Scientist: The binder, a nanobody, covers a surface made mostly of loops on a DUF4232 domain-containing protein from Streptomyces.

The target: MAIDAADAAPDDTSGRIDVTMVNRGSTTCSATGFAGVDIKDADNTSNPVERGQAQPRVTTLGPGDAAVFNLAYDIDSTGDSLTSPTDIEVTPPNETHSVTLAWPEGAGAIKGAYTDVQVYPTHTTD

The starting nanobody: QVQLVETGGGLVQPGGSLRLSCTASGFTVSDYNMTWYRQAPGKQRELVAVIWSKNDRTNYTDSVRGRFTISRDNTKNMVYLQMNSLKPEDTAVYYCNVNSSSSWGQGTQVTVSS

Numbering runs sequentially along each chain, without an antibody scheme. What holds the two together?

Colleague: All three of the binder's CDR loops and some framework residues meet the target, chiefly from Asp43 to Glu50, at Leu82, and from Gly112 to Asp116. Every structure and outcome here is predicted, not measured. Each mutant is compared with the template, the best design so far.

Scientist: The binder's Trp52, in CDR2, rests against the target's Asn44, Ala113 and Tyr114. Tell me whether W52F affects binding.

Colleague: It seems to: predicted binding weakens. Phe52 keeps only Asn44, and new hydrogen bonds elsewhere in CDR2 don't compensate. Tryptophan's larger ring probably bridges the two target loops better.

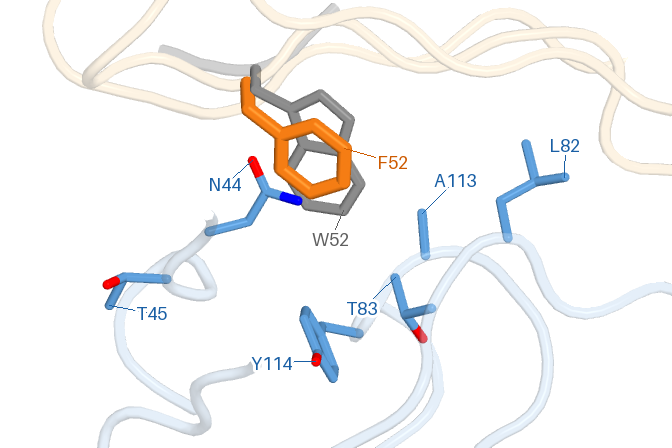
W52F near the target's Asn44, Ala113 and Tyr114, with the old side chain gray, the new one orange and target residues blue. The close-ups each come from a single predicted structure, whose polar contacts are dashed; a bond that most other predictions lack is treated as absent in the text.

Scientist: In CDR1, Asn33 hydrogen-bonds to the target's Thr45 backbone. Both it and CDR3's Val98 bond to the target's Asn47 through their own backbones. Does N33G with V98F improve recognition?

Colleague: No, predicted recognition worsens sharply, and the binder finds no reliable placement. Glycine removes a bonding side chain and phenylalanine adds bulk, so either could be responsible.

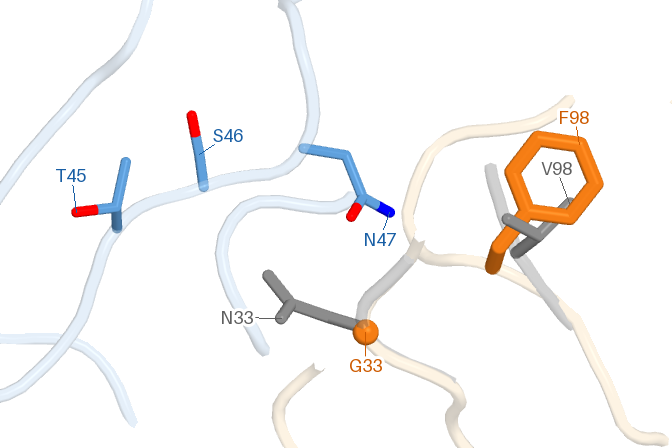
N33G and V98F beside the target's Thr45, Ser46 and Asn47.

Scientist: CDR1's Tyr32 lies against the target's Asn47. Would Y32Q tighten or loosen the grip?

Colleague: Neither, going by the prediction. Gln32 keeps that contact and adds a hydrogen bond to Asn47, which may merely replace the bonds those amides would make with water. The template stays.

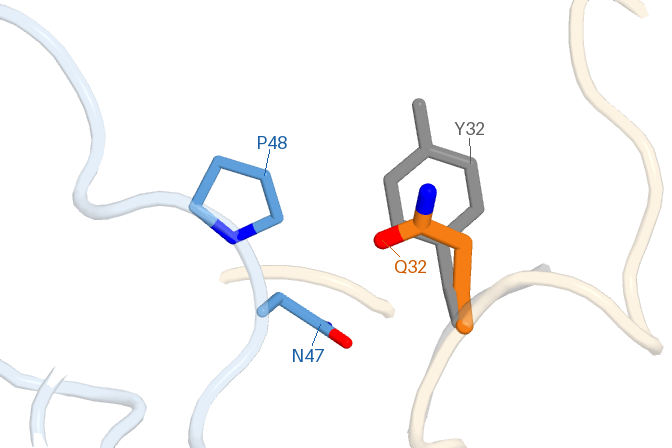
Y32Q beside the target's Asn47 and Pro48.

Scientist: How's binding affected by N33H alone, replacing the asparagine that holds the target's Thr45 and Asn47?

Colleague: Very negatively, in the model, with no convincing complex. Histidine can hydrogen-bond too, so I infer that asparagine's particular size and geometry matter against this loop.

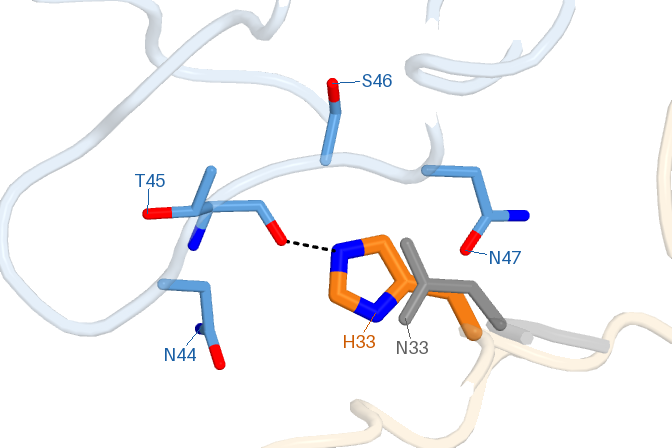
N33H beside the target loop from Asn44 to Asn47.

Scientist: Next come N33Q, W52I and S102N. Asn33 and Trp52 have the contacts we've covered, and CDR3's Ser102 hydrogen-bonds to the target's Glu50. Is binding gained or reduced?

Colleague: Greatly reduced, by prediction, with no dependable docking. A longer amide at 33 and the missing ring at 52 are both plausible causes, but the mutations can't be separated.

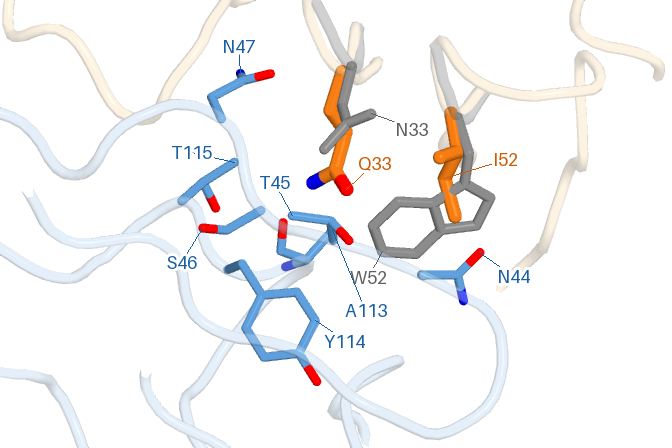
N33Q and W52I near the target's Thr45, Asn47, Ala113 and Tyr114.

Scientist: CDR2's Asn59 touches the target's Leu82. Compared with the template, does the N59W version bind better?

Colleague: No, predicted binding declines steeply, and the model can't place the binder with confidence. A neighboring leucine might seem to invite a hydrophobic partner, but there may be no room for one this large.

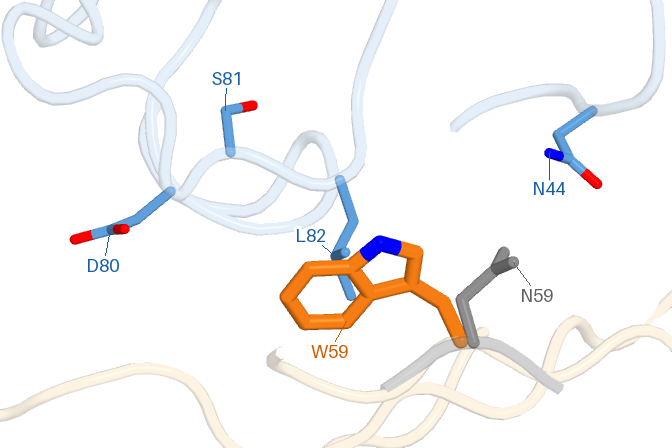
N59W near the target's Asp80, Ser81 and Leu82.

Scientist: In CDR3, Asn99 leans on the target's Glu50 and Ser102 bonds to it. Tell me whether N99K with S102G affects binding.

Colleague: It doesn't appear to, in the prediction, so neither is kept. Lys99 touches Glu50 without forming a salt bridge, and Gly102 has no lasting contact. The binder's 100 and 101 backbones gain bonds to Glu50, while Ser100 loses some to the target's Thr115 and Asp116, perhaps an even trade.

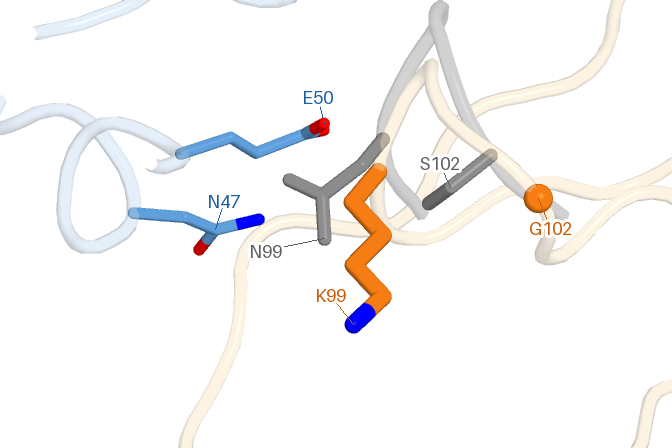
N99K and S102G near the target's Asn47 and Glu50.

Scientist: Tyr32 and Val98 both meet the target's Asn47, and CDR2's Asn55 grazes its Asp43. Do Y32L, N55Y and V98I together improve recognition?

Colleague: Yes, predicted recognition improves, and all three enter the template. Leu32 and Ile98 retain the Asn47 contacts, Tyr55 makes no consistent contact, and the binder's Ser101 gains a backbone bond to the target's Glu50. The aliphatic side chains may seat the loops better, though no single mutation can take the credit.

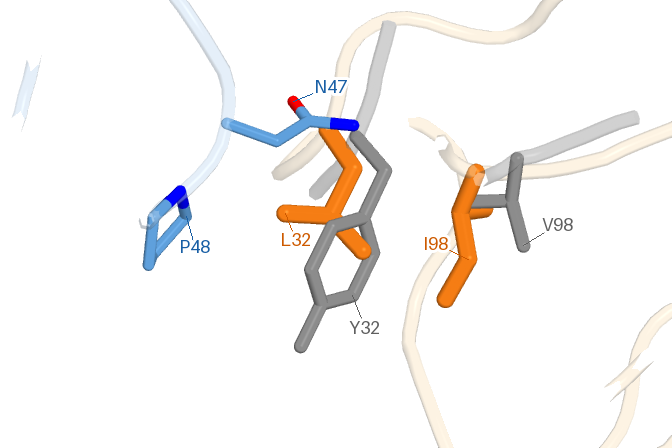
Y32L and V98I beside the target's Asn47 and Pro48.

Scientist: Trp52 still spans the target's Asn44, Ala113 and Tyr114, and Ile98's backbone bonds to its Asn47. Would W52F with I98V tighten or loosen the grip?

Colleague: Loosen it, the model says. Phe52 reaches Asn44 and Tyr114 but misses Ala113. Val98 keeps its bond, while Ser101's backbone lets go of the target's Glu50. This fits the earlier W52F result, leaving valine's share uncertain.

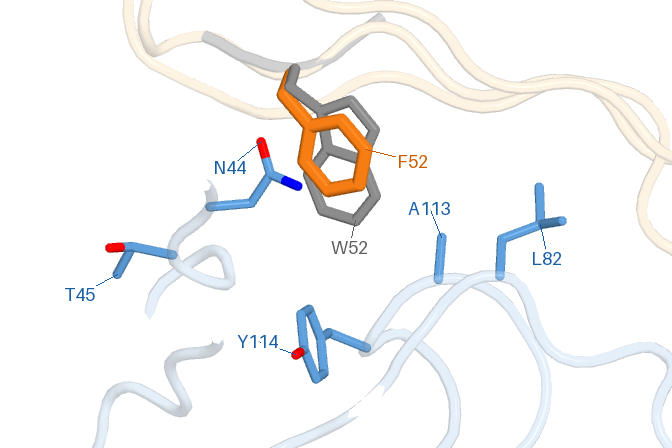
W52F near the target's Asn44, Ala113 and Tyr114.

Scientist: Asn33 bonds to the target's Thr45 and Asn47, Asn59 touches its Leu82, and Ser101 bonds to its Glu50. How's binding affected by N33S, N59G and S101A?

Colleague: Negatively, as modelled. Ser33 and Ala101 keep only their backbone bonds, and Gly59 scarcely reaches Leu82. All three side chains shrink, and their combined losses probably explain the decline.

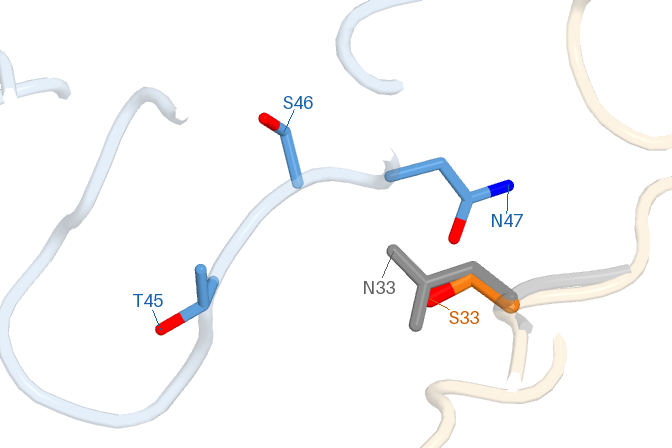
N33S beside the target's Thr45, Ser46 and Asn47.

Scientist: Take Asn59 on the target's Leu82 and Ser101 on its Glu50 again. Is binding gained or reduced with N59D and S101K?

Colleague: Gained, by prediction, and both join the template. Asp59 stays against Leu82. Lys101 keeps the backbone bond to Glu50 and extends to the target's Asp116 and Gln118. The binder's Arg57 now bonds to the target's Asn44, and Asn99 engages its Ala113 and Tyr114. A long, positive side chain plausibly suits this acidic patch, but Asp59 may contribute too.

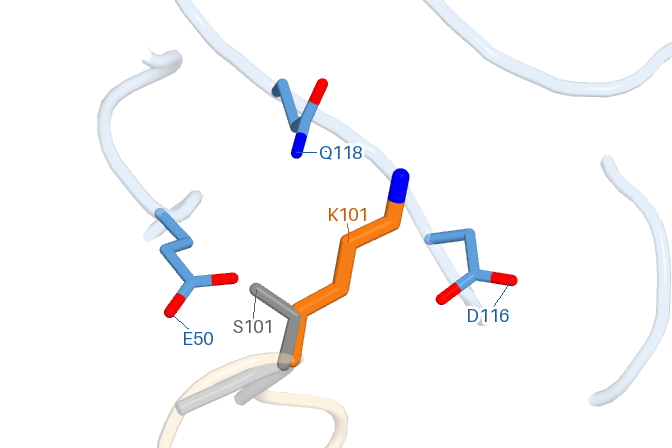
S101K near the target's Glu50, Asp116 and Gln118.

Scientist: Asn33 holds the target's Thr45 and Asn47, and Ile98's backbone also holds Asn47. Does the version with N33S and I98Y improve on the template?

Colleague: No, predicted binding falls a long way. Both backbones still bond to Asn47, but Ser33's other contacts vanish. The binder's Ser100 gains the target's Thr115, while Asn99 loses its Ala113 and Tyr114. Tyrosine's bulk may displace CDR3, compounding the loss at 33.

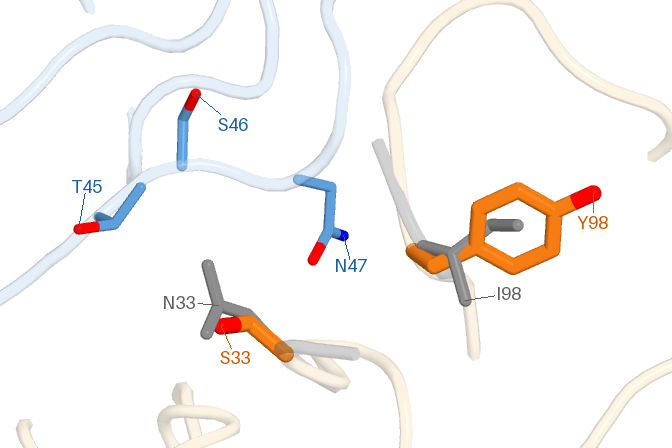
N33S and I98Y beside the target's Thr45, Ser46 and Asn47.

Scientist: Leu32 sits against the target's Asn47. Tell me whether L32F affects binding.

Colleague: It seems to: modelled binding weakens. Phe32 adds contact with the target's Pro48, and the binder's Lys101 forms a salt bridge with the target's Asp74. But Asn99 loses Ala113 and Tyr114, and the framework's Tyr37 no longer packs against the target's Thr115. The ring may shift the binder away from that loop.

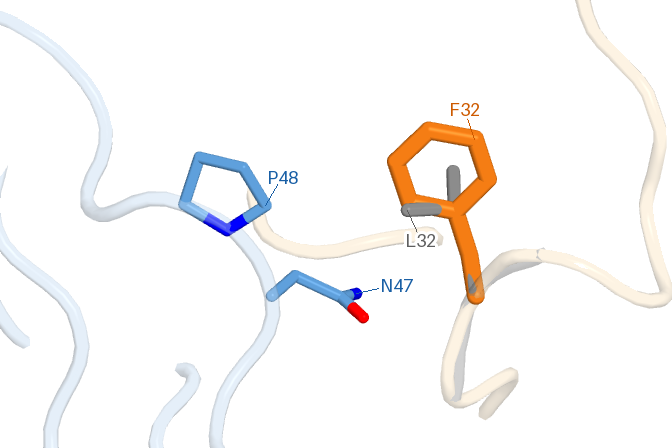
L32F beside the target's Asn47 and Pro48.

Scientist: Trp52 and Asn99 both touch the target's Ala113 and Tyr114, and Lys101 meets its Glu50, Asp116 and Gln118. Do W52F, N99Q and K101G improve recognition?

Colleague: No, predicted recognition is far worse, and no trustworthy arrangement emerges. W52F has already done harm alone, and altering two CDR3 contacts probably deepens it.

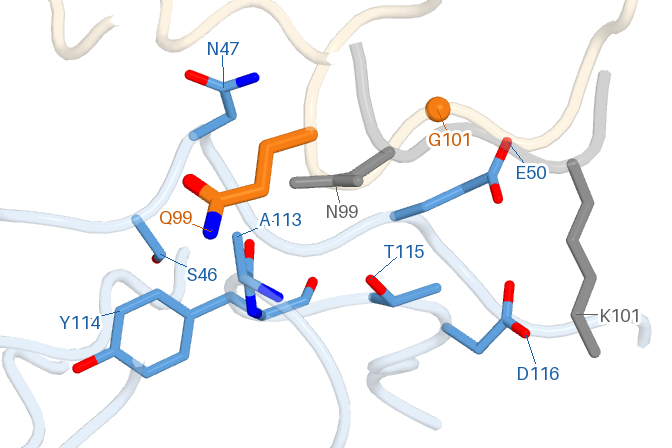
N99Q and K101G near the target's Glu50 and its loop from Ala113 to Asp116.

Scientist: Ile98 bonds to the target's Asn47 only through its backbone. Would I98S tighten or loosen the grip?

Colleague: Loosen it, according to the prediction. The bond survives, but the neighboring Asn99 comes off the target's Tyr114. I suspect that a branched hydrophobic side chain here supports the shape of CDR3.

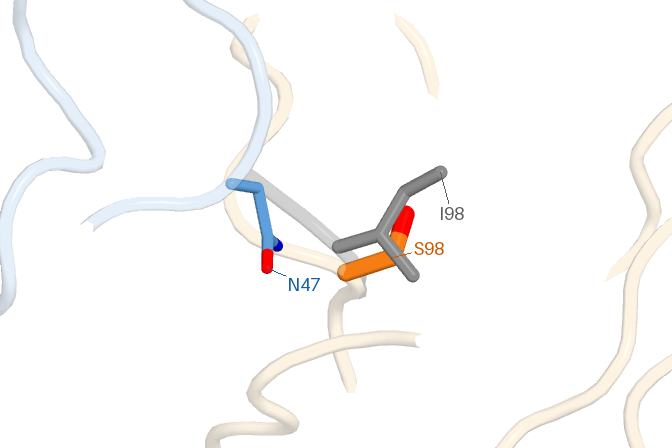
I98S beside the target's Asn47.

Scientist: CDR3's Ser100 now hydrogen-bonds to the target's Glu50. How's binding affected by S100Y?

Colleague: Positively, in the model, and it enters the template. Tyr100 lies against the target's Pro48 and Glu50 and bonds to Pro48's backbone. The binder's 99 and 102 backbones also gain bonds, to the target's Asp116 and Glu50 respectively. Aromatic rings pack well against proline, and tyrosine probably covers surface that serine can't reach.

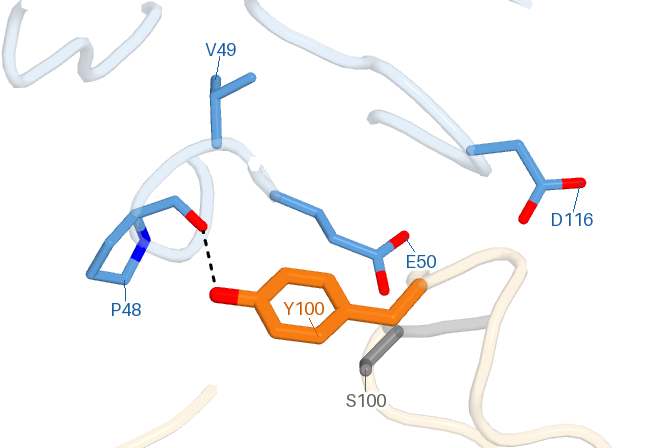
S100Y near the target's Pro48, Val49 and Glu50.

Scientist: Ile98's backbone holds the target's Asn47, and Ser102 bonds to its Glu50 through both backbone and side chain. Is binding gained or reduced with I98N and S102N?

Colleague: Reduced, and by a wide predicted margin. Asn98 keeps its bond, but Asn102 only brushes the target's Glu50 and Gln118. The binder's Lys101 loses its Glu50 bond, and Asn99 loses the target's Tyr114 and Asp116. A polar residue at 98 and a larger one at 102 could each unsettle CDR3.

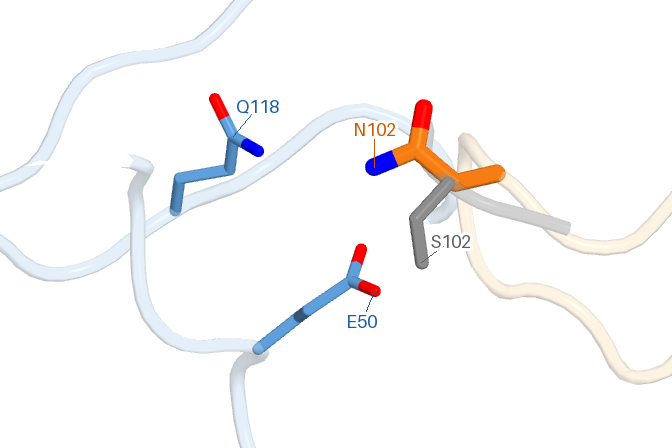
S102N near the target's Glu50 and Gln118.

Scientist: Which design comes out best overall?

Colleague: The one carrying Y32L, N55Y, N59D, V98I, S100Y and S101K. Its interface is confidently modelled, and it is predicted to bind far better than the starting nanobody.

Its sequence: QVQLVETGGGLVQPGGSLRLSCTASGFTVSDLNMTWYRQAPGKQRELVAVIWSKYDRTDYTDSVRGRFTISRDNTKNMVYLQMNSLKPEDTAVYYCNINYKSSWGQGTQVTVSS

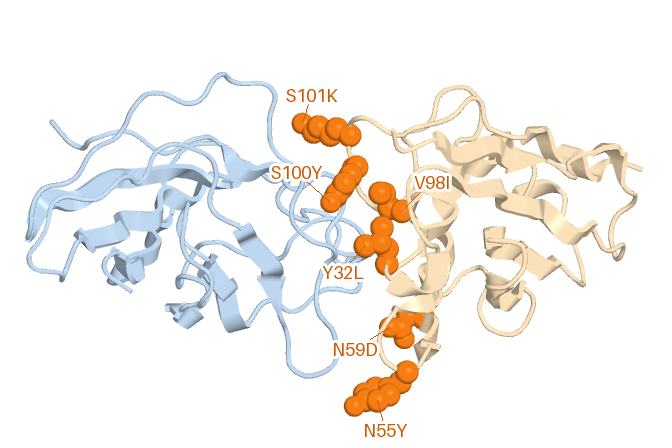
The final complex, with the target pale blue, the binder pale orange and the side chains that differ from the start as orange spheres.

Scientist: So what does this target want from a binder?

Colleague: The predictions favor a hold on two target loops at once. Around the target's Thr45 and Asn47, they favor asparagine at binder position 33, where every mutant with a replacement fares worse, and leucine over phenylalanine at 32. Tryptophan at 52 bridges from the target's Asn44 to Ala113 and Tyr114, while the framework's Tyr37 holds the target's Thr115.

In CDR3, they favor isoleucine at 98, apparently as a support, and tyrosine at 100 against the target's Pro48. Asn99 along the target's Ala113 to Asp116, Lys101 near its Asp116 and Ser102 on its Glu50 complete the hold, though none is varied alone.

They argue against a smaller ring at 52, great bulk at 59, and polar or probably aromatic residues at 98. They also caution against counting on an extra hydrogen bond or salt bridge, especially one that costs contact with the target's Ala113 and Tyr114.